Our target was an HPt domain-containing protein from Eubacteriales, possibly just one domain of it: MEFMEELKRLGVNVQEGVDRVVGDEALYQMMLGMFVDIVSSNPVQTEDFDGEVHEELTERVHTLKGAAGNLSILPLFTRYTEILAMLRDGRIVEAKSAFVEAEPIQRNIVDCIRRYQNA

And our starting binder was this nanobody: QVQLQESGGGLVQPGGSLRLSCAASGFIFDDDLMNWVRQAPEKGLEWVSAIYPLAGYIYYKDSVKGRFTVSRDNAKNTLYLQMNSLKPEDAAQYYCAKSEPSIKGSKTYRGQGTQVTVSS

Modelled complex:
Amino acid sequence: MEFMEELKRLGVNVQEGVDRVVGDEALYQMMLGMFVDIVSSNPVQTEDFDGEVHEELTERVHTLKGAAGNLSILPLFTRYTEILAMLRDGRIVEAKSAFVEAEPIQRNIVDCIRRYQNA
Amino acid sequence: QVQLQESGGGLVQPGGSLRLSCAASGFIFDDDLMNWVRQAPEKGLEWVSAIYPLAGYIYYKDSVKGRFTVSRDNAKNTLYLQMNSLKPEDAAQYYCAKSEPSIKGSKTYRGQGTQVTVSS
């Protein structure tokens, strides 16, 4: 399965992502490595929701939302947007639930990008 | 309400330098991937560079690597492109650009551009 077709199957708006770099598909593919780097540098675990201070967690989710949005990774952009809003409203239990649902989606997309980078 | 205004273009000799600026308003500049794109006469738009808010996420088209440097000043809502060692093939109308997230369909914003001319 071609890399771009697998991304589309995972819900990434590949055409919009390529349009953001003026039709340069190879550049868009290279920039997707940025998302993997940002996830690695901004780790979020379910246990992070269990503390009393959530400022760092909120910043990490905000960073993940921005990266997903700028790369047209729509399923994650949508979910991080919801999680961020819940965190800012103090709805931590709901935010944790939403992150548990988002985590496998994030993993599938990151794994897809990593397989391409290693191919 | 998004507004982008490019400036700093001009005429230079091959090997010369220019610094382009892009003044931005009407959005949260700190959160957005910003791009420089260019268009030479009778050619399509060509992507040049991108910068994402986090340090270290800067991308260049191969033909400009080592010669062009993109930067941003979030306090001034301004994007910059330092162009060194300019070549005739760099002559183009230069634009800064951004896109909105695609939940309701994408929209790309760019300004009116600034002209870079490289001639001996």

The site was a mostly helical face of the target, where hydrophobic residues such as Leu27, Met31, Met34 and Ile38 lay among polar ones such as Arg20 and Asn70, with Val21 and Val22 in a loop. The nanobody met it with all three CDR loops and part of its framework. I'll number each chain sequentially, without an antibody scheme. Keep in mind that every structure and outcome here was computed, and nothing was measured at the bench.

The first trial was Ser106Asn, in CDR3, and it was likely a wash. Serine had rested against the target's Glu16, and asparagine did the same. One small polar side chain apparently served as well as another, so the starting design stayed.

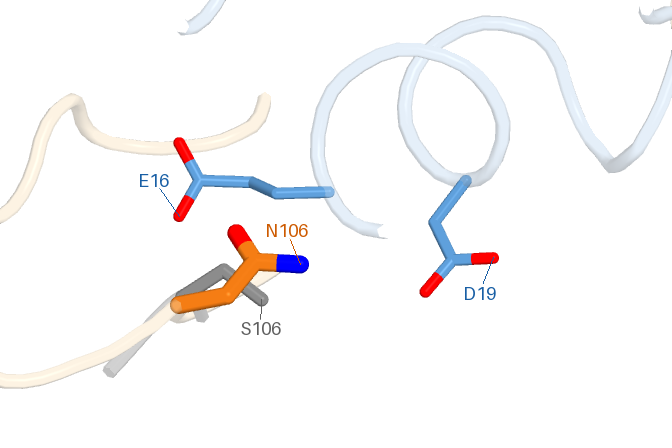
Ser106Asn beside the target's Glu16 and Asp19, with the old side chain in gray, the new one in orange and target residues in blue. Dashes in these pictures mark polar contacts in a single prediction; the text follows the consensus of the predictions, so the two can differ.

The next trial evaluated Asn35Ile, in CDR1. This binder was predicted to bind far more strongly than the starting design. Asparagine had only grazed the target's Arg20, whereas isoleucine settled against the target's Val21. The binder's Trp47 also gained a hydrogen bond to the target's Asp24. My reading is that a branched hydrocarbon suited the valine much better than an amide, which is costly to bury without a partner. This became the best design so far.

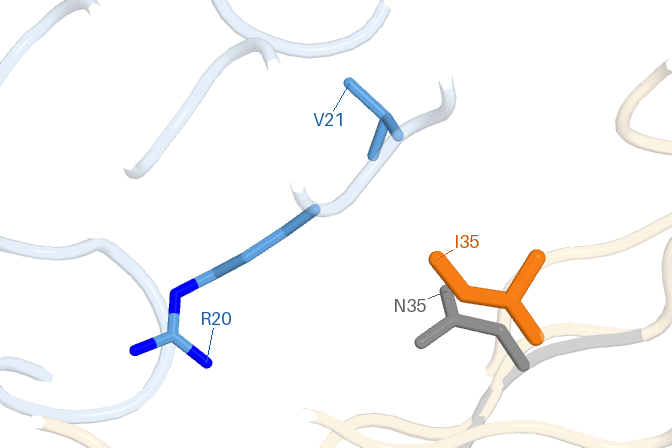
Asn35Ile, with the target's Arg20 and Val21.

In the Tyr57Arg variant, edited in CDR2, the binder's predicted hold on the target was weaker. Tyrosine had leaned on the target's Met34 and hydrogen-bonded to its Asp37. You might expect arginine to pair with that aspartate, but it kept only the methionine contact. Losing the polar bond may explain the drop, and the edit was set aside.

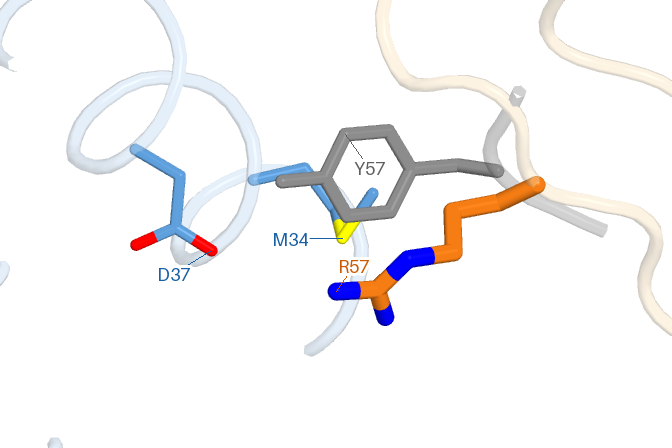
Tyr57Arg, with the target's Met34 and Asp37.

Once Tyr57Asn was in the sequence instead, predicted affinity was lower than for the best design so far. Again the contact with the target's Met34 survived and the bond to its Asp37 went. Being polar was apparently not enough if the side chain found no partner, so tyrosine stayed.

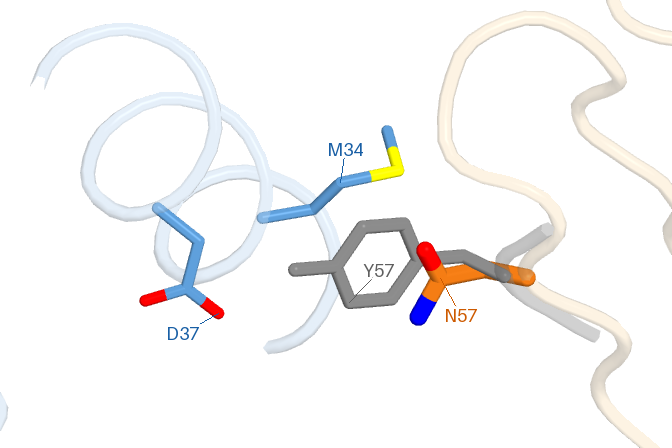
Tyr57Asn, with the target's Met34 and Asp37.

Over in CDR3, Ile103Ser likely made no real difference. Isoleucine had only brushed the target's Leu74 and Thr78, and serine made no lasting contact, so there was probably little to lose. A salt bridge appeared between the binder's Lys61 and the target's Asp24, without a net benefit, and the edit was not kept.

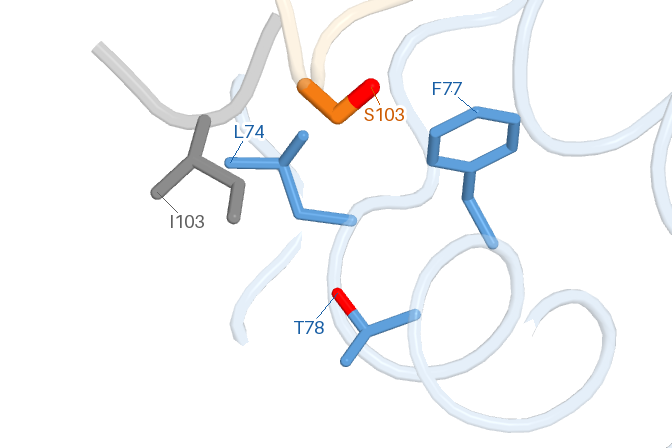
Ile103Ser, with the target's Leu74, Phe77 and Thr78.

Then came Ile35His, in CDR1. This binder was modelled as binding far more weakly than the best design so far. Where isoleucine had sat snugly on the target's Val21, histidine only skimmed that residue and its neighbour Arg20, and the binder's Trp47 lost its bond to the target's Asp24. Both asparagine and histidine had now fallen well short of isoleucine, which suggested a real preference for an aliphatic side chain. Ile35 stayed.

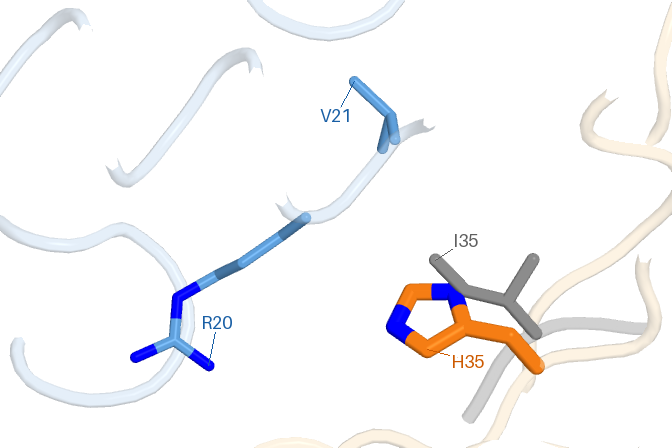
Ile35His, with the target's Arg20 and Val21.

In the variant combining Pro53Leu and Tyr57Arg in CDR2 with Ser106Gly in CDR3, the binder's computed hold was stronger. Position 53 had no stable contact before or after, and glycine at 106 gave up the contact with the target's Glu16. This time Arg57 lay along the target's Met34 and Ile38 and hydrogen-bonded to its Ser41. Meanwhile, the binder's Asp30 gained a hydrogen bond to the target's His62, and the binder's Asp31 a salt bridge to the target's Lys65.

Remember that Tyr57Arg alone had been a setback. Perhaps removing the proline let CDR2 settle differently, but this trial could not divide up the credit. All three edits were carried forward.

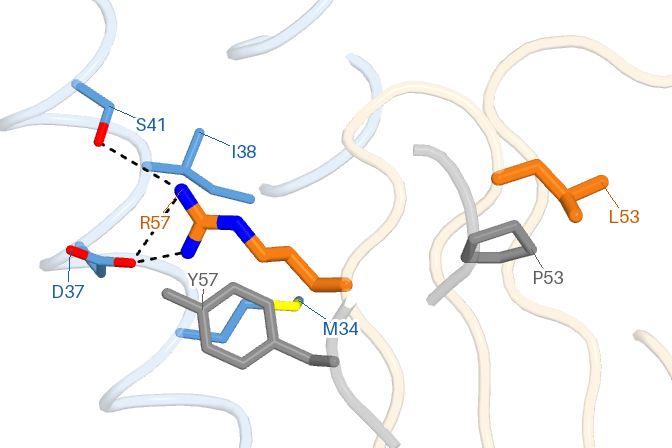
Tyr57Arg and Pro53Leu, with the target's Met34, Asp37, Ile38 and Ser41.

With Asp32Ile in CDR1, expected affinity was far lower. The residue's own contacts didn't explain that, since both side chains made only glancing contact with the target's Asn70. Next door, though, the binder's Asp30 and Asp31 lost their bonds to the target's His62 and Lys65. Asp32 may have helped hold the loop in shape for its neighbours, and it was retained.

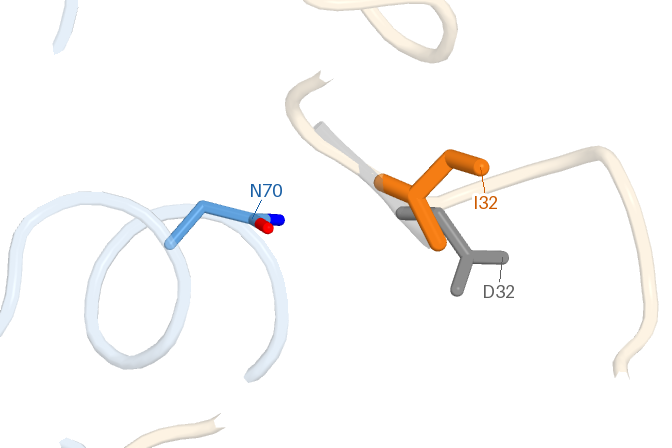
Asp32Ile, with the target's Asn70.

Arg57Phe, back in CDR2, was likely a setback. The ring covered the target's Met34, Asp37 and Ile38, but could not replace arginine's hydrogen bond to the target's Ser41. Together with the earlier trials, that suggested this position did best with both a hydrophobic contact and a satisfied polar tip. Arg57 stayed.

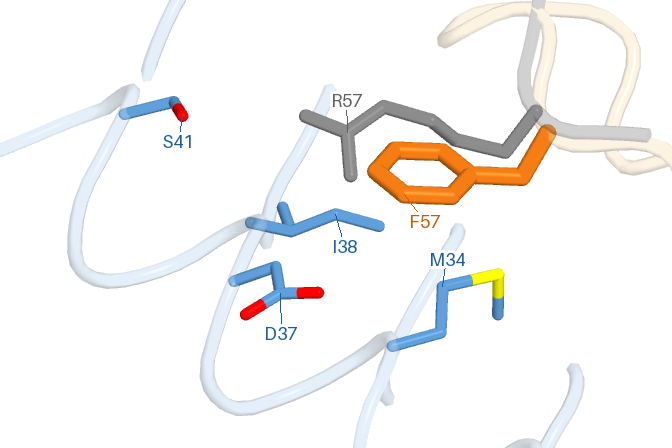
Arg57Phe, with the target's Met34, Asp37, Ile38 and Ser41.

The next trial evaluated Tyr59Val, also in CDR2. This binder was predicted to bind about as strongly as the best design so far. Valine reached the target's Met30 and Met34 just as tyrosine had, so a smaller hydrophobic group seemed sufficient for these flexible methionines. Elsewhere, gains in nonpolar contact may have offset some lost hydrogen bonds. Tyrosine was kept.

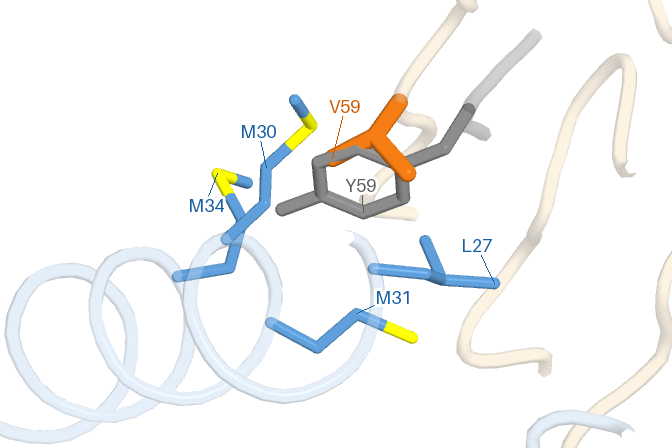
Tyr59Val, with the target's Leu27, Met30, Met31 and Met34.

In the variant with Asp31Lys, Tyr59Met and Pro101Asp, one edit in each CDR, the binder's modelled hold was far weaker. Lysine at 31 lost the salt bridge to the target's Lys65 and the backbone hydrogen bond to its Asn70. Methionine at 59 still lay among the target's methionines. Aspartate at 101 hardly reached the target's Phe77, where proline had rested. Putting a positive charge near a lysine and a carboxylate near an aromatic ring could both have hurt, but the effects couldn't be separated. None of these edits went forward.

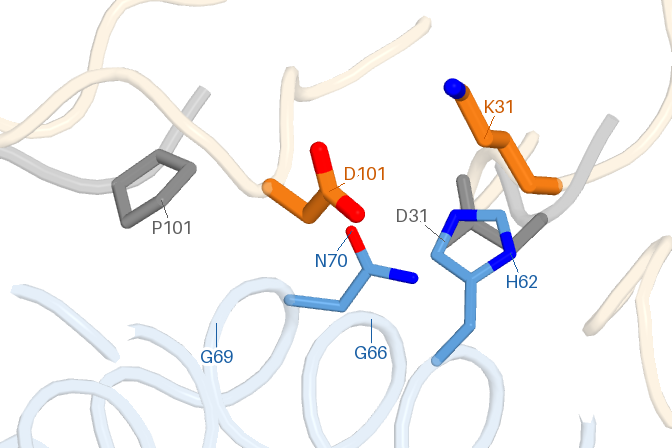
Pro101Asp and Asp31Lys, with the old binder laid onto the new pose and the target's His62, Gly66, Gly69 and Asn70 drawn.

Once Leu33Tyr, Arg57Tyr and Ile103Pro were in the sequence, again one per CDR, computed affinity was far lower. Tyrosine at 33 kept leucine's contacts with the target's Met31 and Asn70. Tyrosine at 57 lacked the bond to the target's Ser41, while proline at 103 kept the target's Leu74 and added its Phe77. Elsewhere, the binder's Val37 and Trp47 came away from the target's Val22 and Met30, respectively. Extra bulk at 33 might have disturbed the fit, but no single edit could be blamed, and all were dropped.

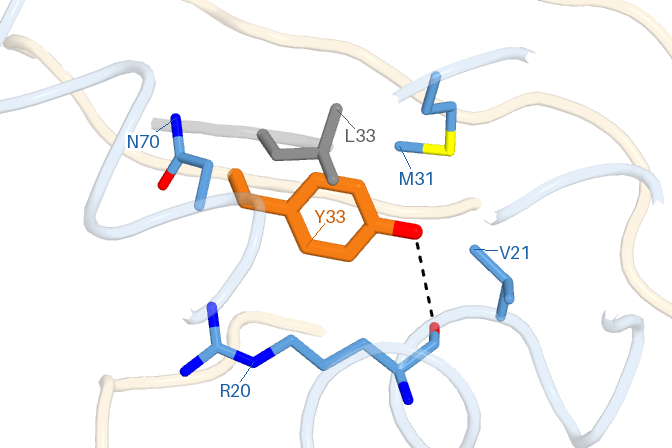
Leu33Tyr, with the target's Arg20, Val21, Met31 and Asn70.

Pro101Lys, in CDR3, was likely an improvement. Lysine kept proline's contact with the target's Phe77 and extended to its Gly69 and Asn70. Notice that it formed no salt bridge. Its long hydrocarbon stem may simply have covered surface that neither proline nor the short aspartate could. The binder's Ser102 lost its hydrogen bonding to the target's Glu16, yet this became the best design so far.

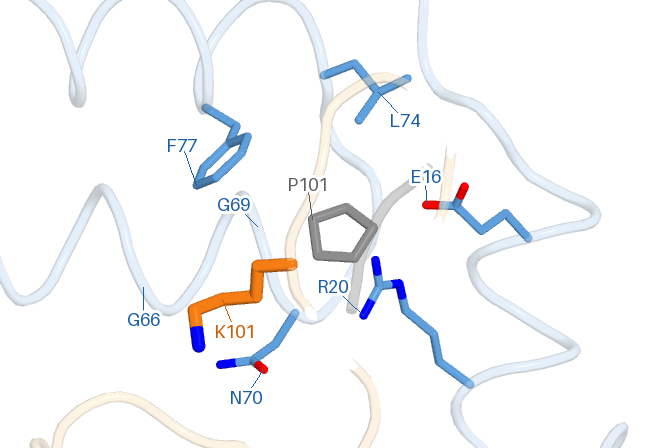
Pro101Lys, with target residues including Glu16, Gly69, Asn70 and Phe77.

Next was Ile103Leu, in the same loop. This binder was expected to bind about as strongly as the best design so far. Isoleucine had hovered at the edge of the target's Leu74, Phe77 and Thr78, and leucine made firmer contact with that phenylalanine. As with serine earlier, the position seemed tolerant, and isoleucine stayed.

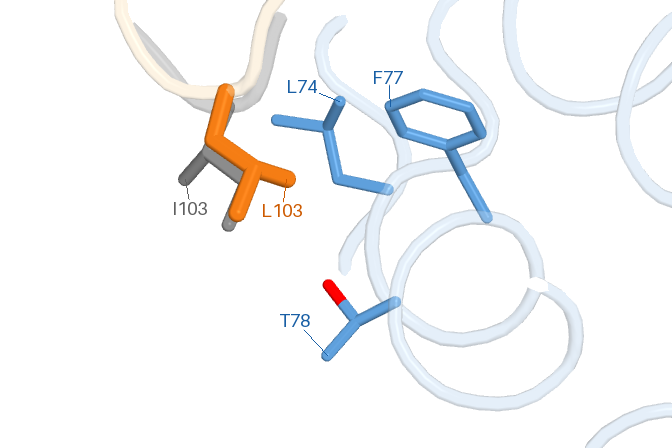
Ile103Leu, with the target's Leu74, Phe77 and Thr78.

In the Asp31Leu variant, edited in CDR1, the binder's predicted hold was far weaker. The backbone still bonded to the target's Asn70, but the salt bridge to its Lys65 and the contacts with its His62 and Gly66 were gone. The binder's Asp30 lost its hydrogen bond too. Leucine is roughly aspartate's shape without the charge, so this lone edit pointed to the carboxylate as the important feature. Asp31 was retained.

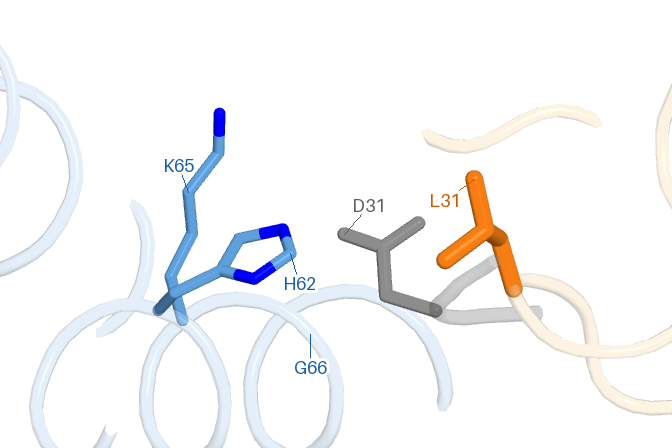
Asp31Leu, with the target's His62, Lys65 and Gly66.

With Tyr52Phe in CDR2, predicted affinity was far lower, and all that had been removed was a hydroxyl. Tyrosine had hydrogen-bonded to the backbone of the target's Thr63 and Ala67 while lying against its Met34, Ile38, Gly66 and Ala67. Phenylalanine made neither bond and sat against the target's Met31, Met34, Asn70 and Leu71. The hydroxyl probably anchored the ring to the helix in a way that nonpolar contact could not replace. The edit was discarded.

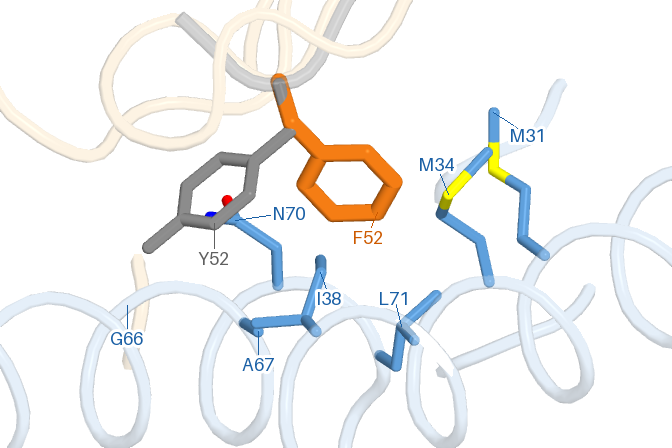
Tyr52Phe, with the target's Met31, Met34, Ile38, Gly66, Ala67, Asn70 and Leu71.

So the best design overall carried Asn35Ile, Pro53Leu, Tyr57Arg, Pro101Lys and Ser106Gly. It was predicted to bind far better than the start, with a confidently modelled interface.

Here is its sequence: QVQLQESGGGLVQPGGSLRLSCAASGFIFDDDLMIWVRQAPEKGLEWVSAIYLLAGRIYYKDSVKGRFTVSRDNAKNTLYLQMNSLKPEDAAQYYCAKSEKSIKGGKTYRGQGTQVTVSS

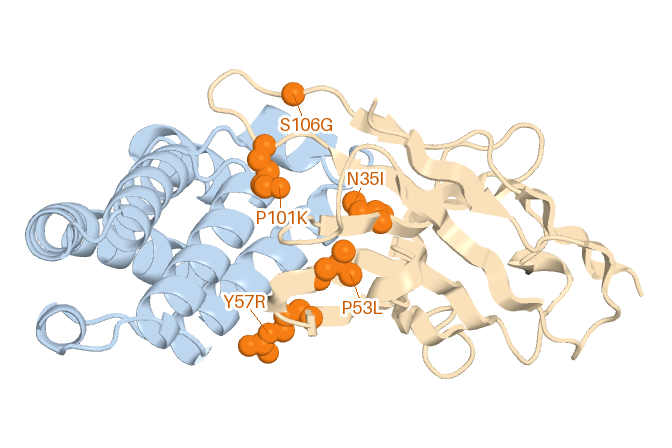
The whole final complex, with the target in pale blue, the binder in pale orange and the side chains that differ from the start as orange spheres.

What, then, did this target want from a binder? The predictions favored isoleucine at binder position 35 against the target's Val21, aspartate at 31 facing the target's Lys65, and tyrosine at 52 with its hydroxyl on the target's helical backbone. They also favored keeping the binder's Asp32, perhaps for loop shape. At 57 they preferred a side chain that both covered the target's Met34 and made a hydrogen bond, which arginine managed only after positions 53 and 106 had changed too. At 101 they preferred a long lysine lying across the target's Gly69, Asn70 and Phe77.

Around those anchors, the binder's Leu33 met the target's Asn70, and its framework Val37, Leu45 and Trp47 covered the target's Val22, Leu27 and Met30. Binder position 59 accepted a smaller hydrophobic residue, and 103 and 106 tolerated the single edits tried. The things to avoid, by these predictions, were a polar residue at 35, the loss of either aspartate at 31 or 32, a side chain at 57 with no polar partner, and the removal of the hydroxyl at 52.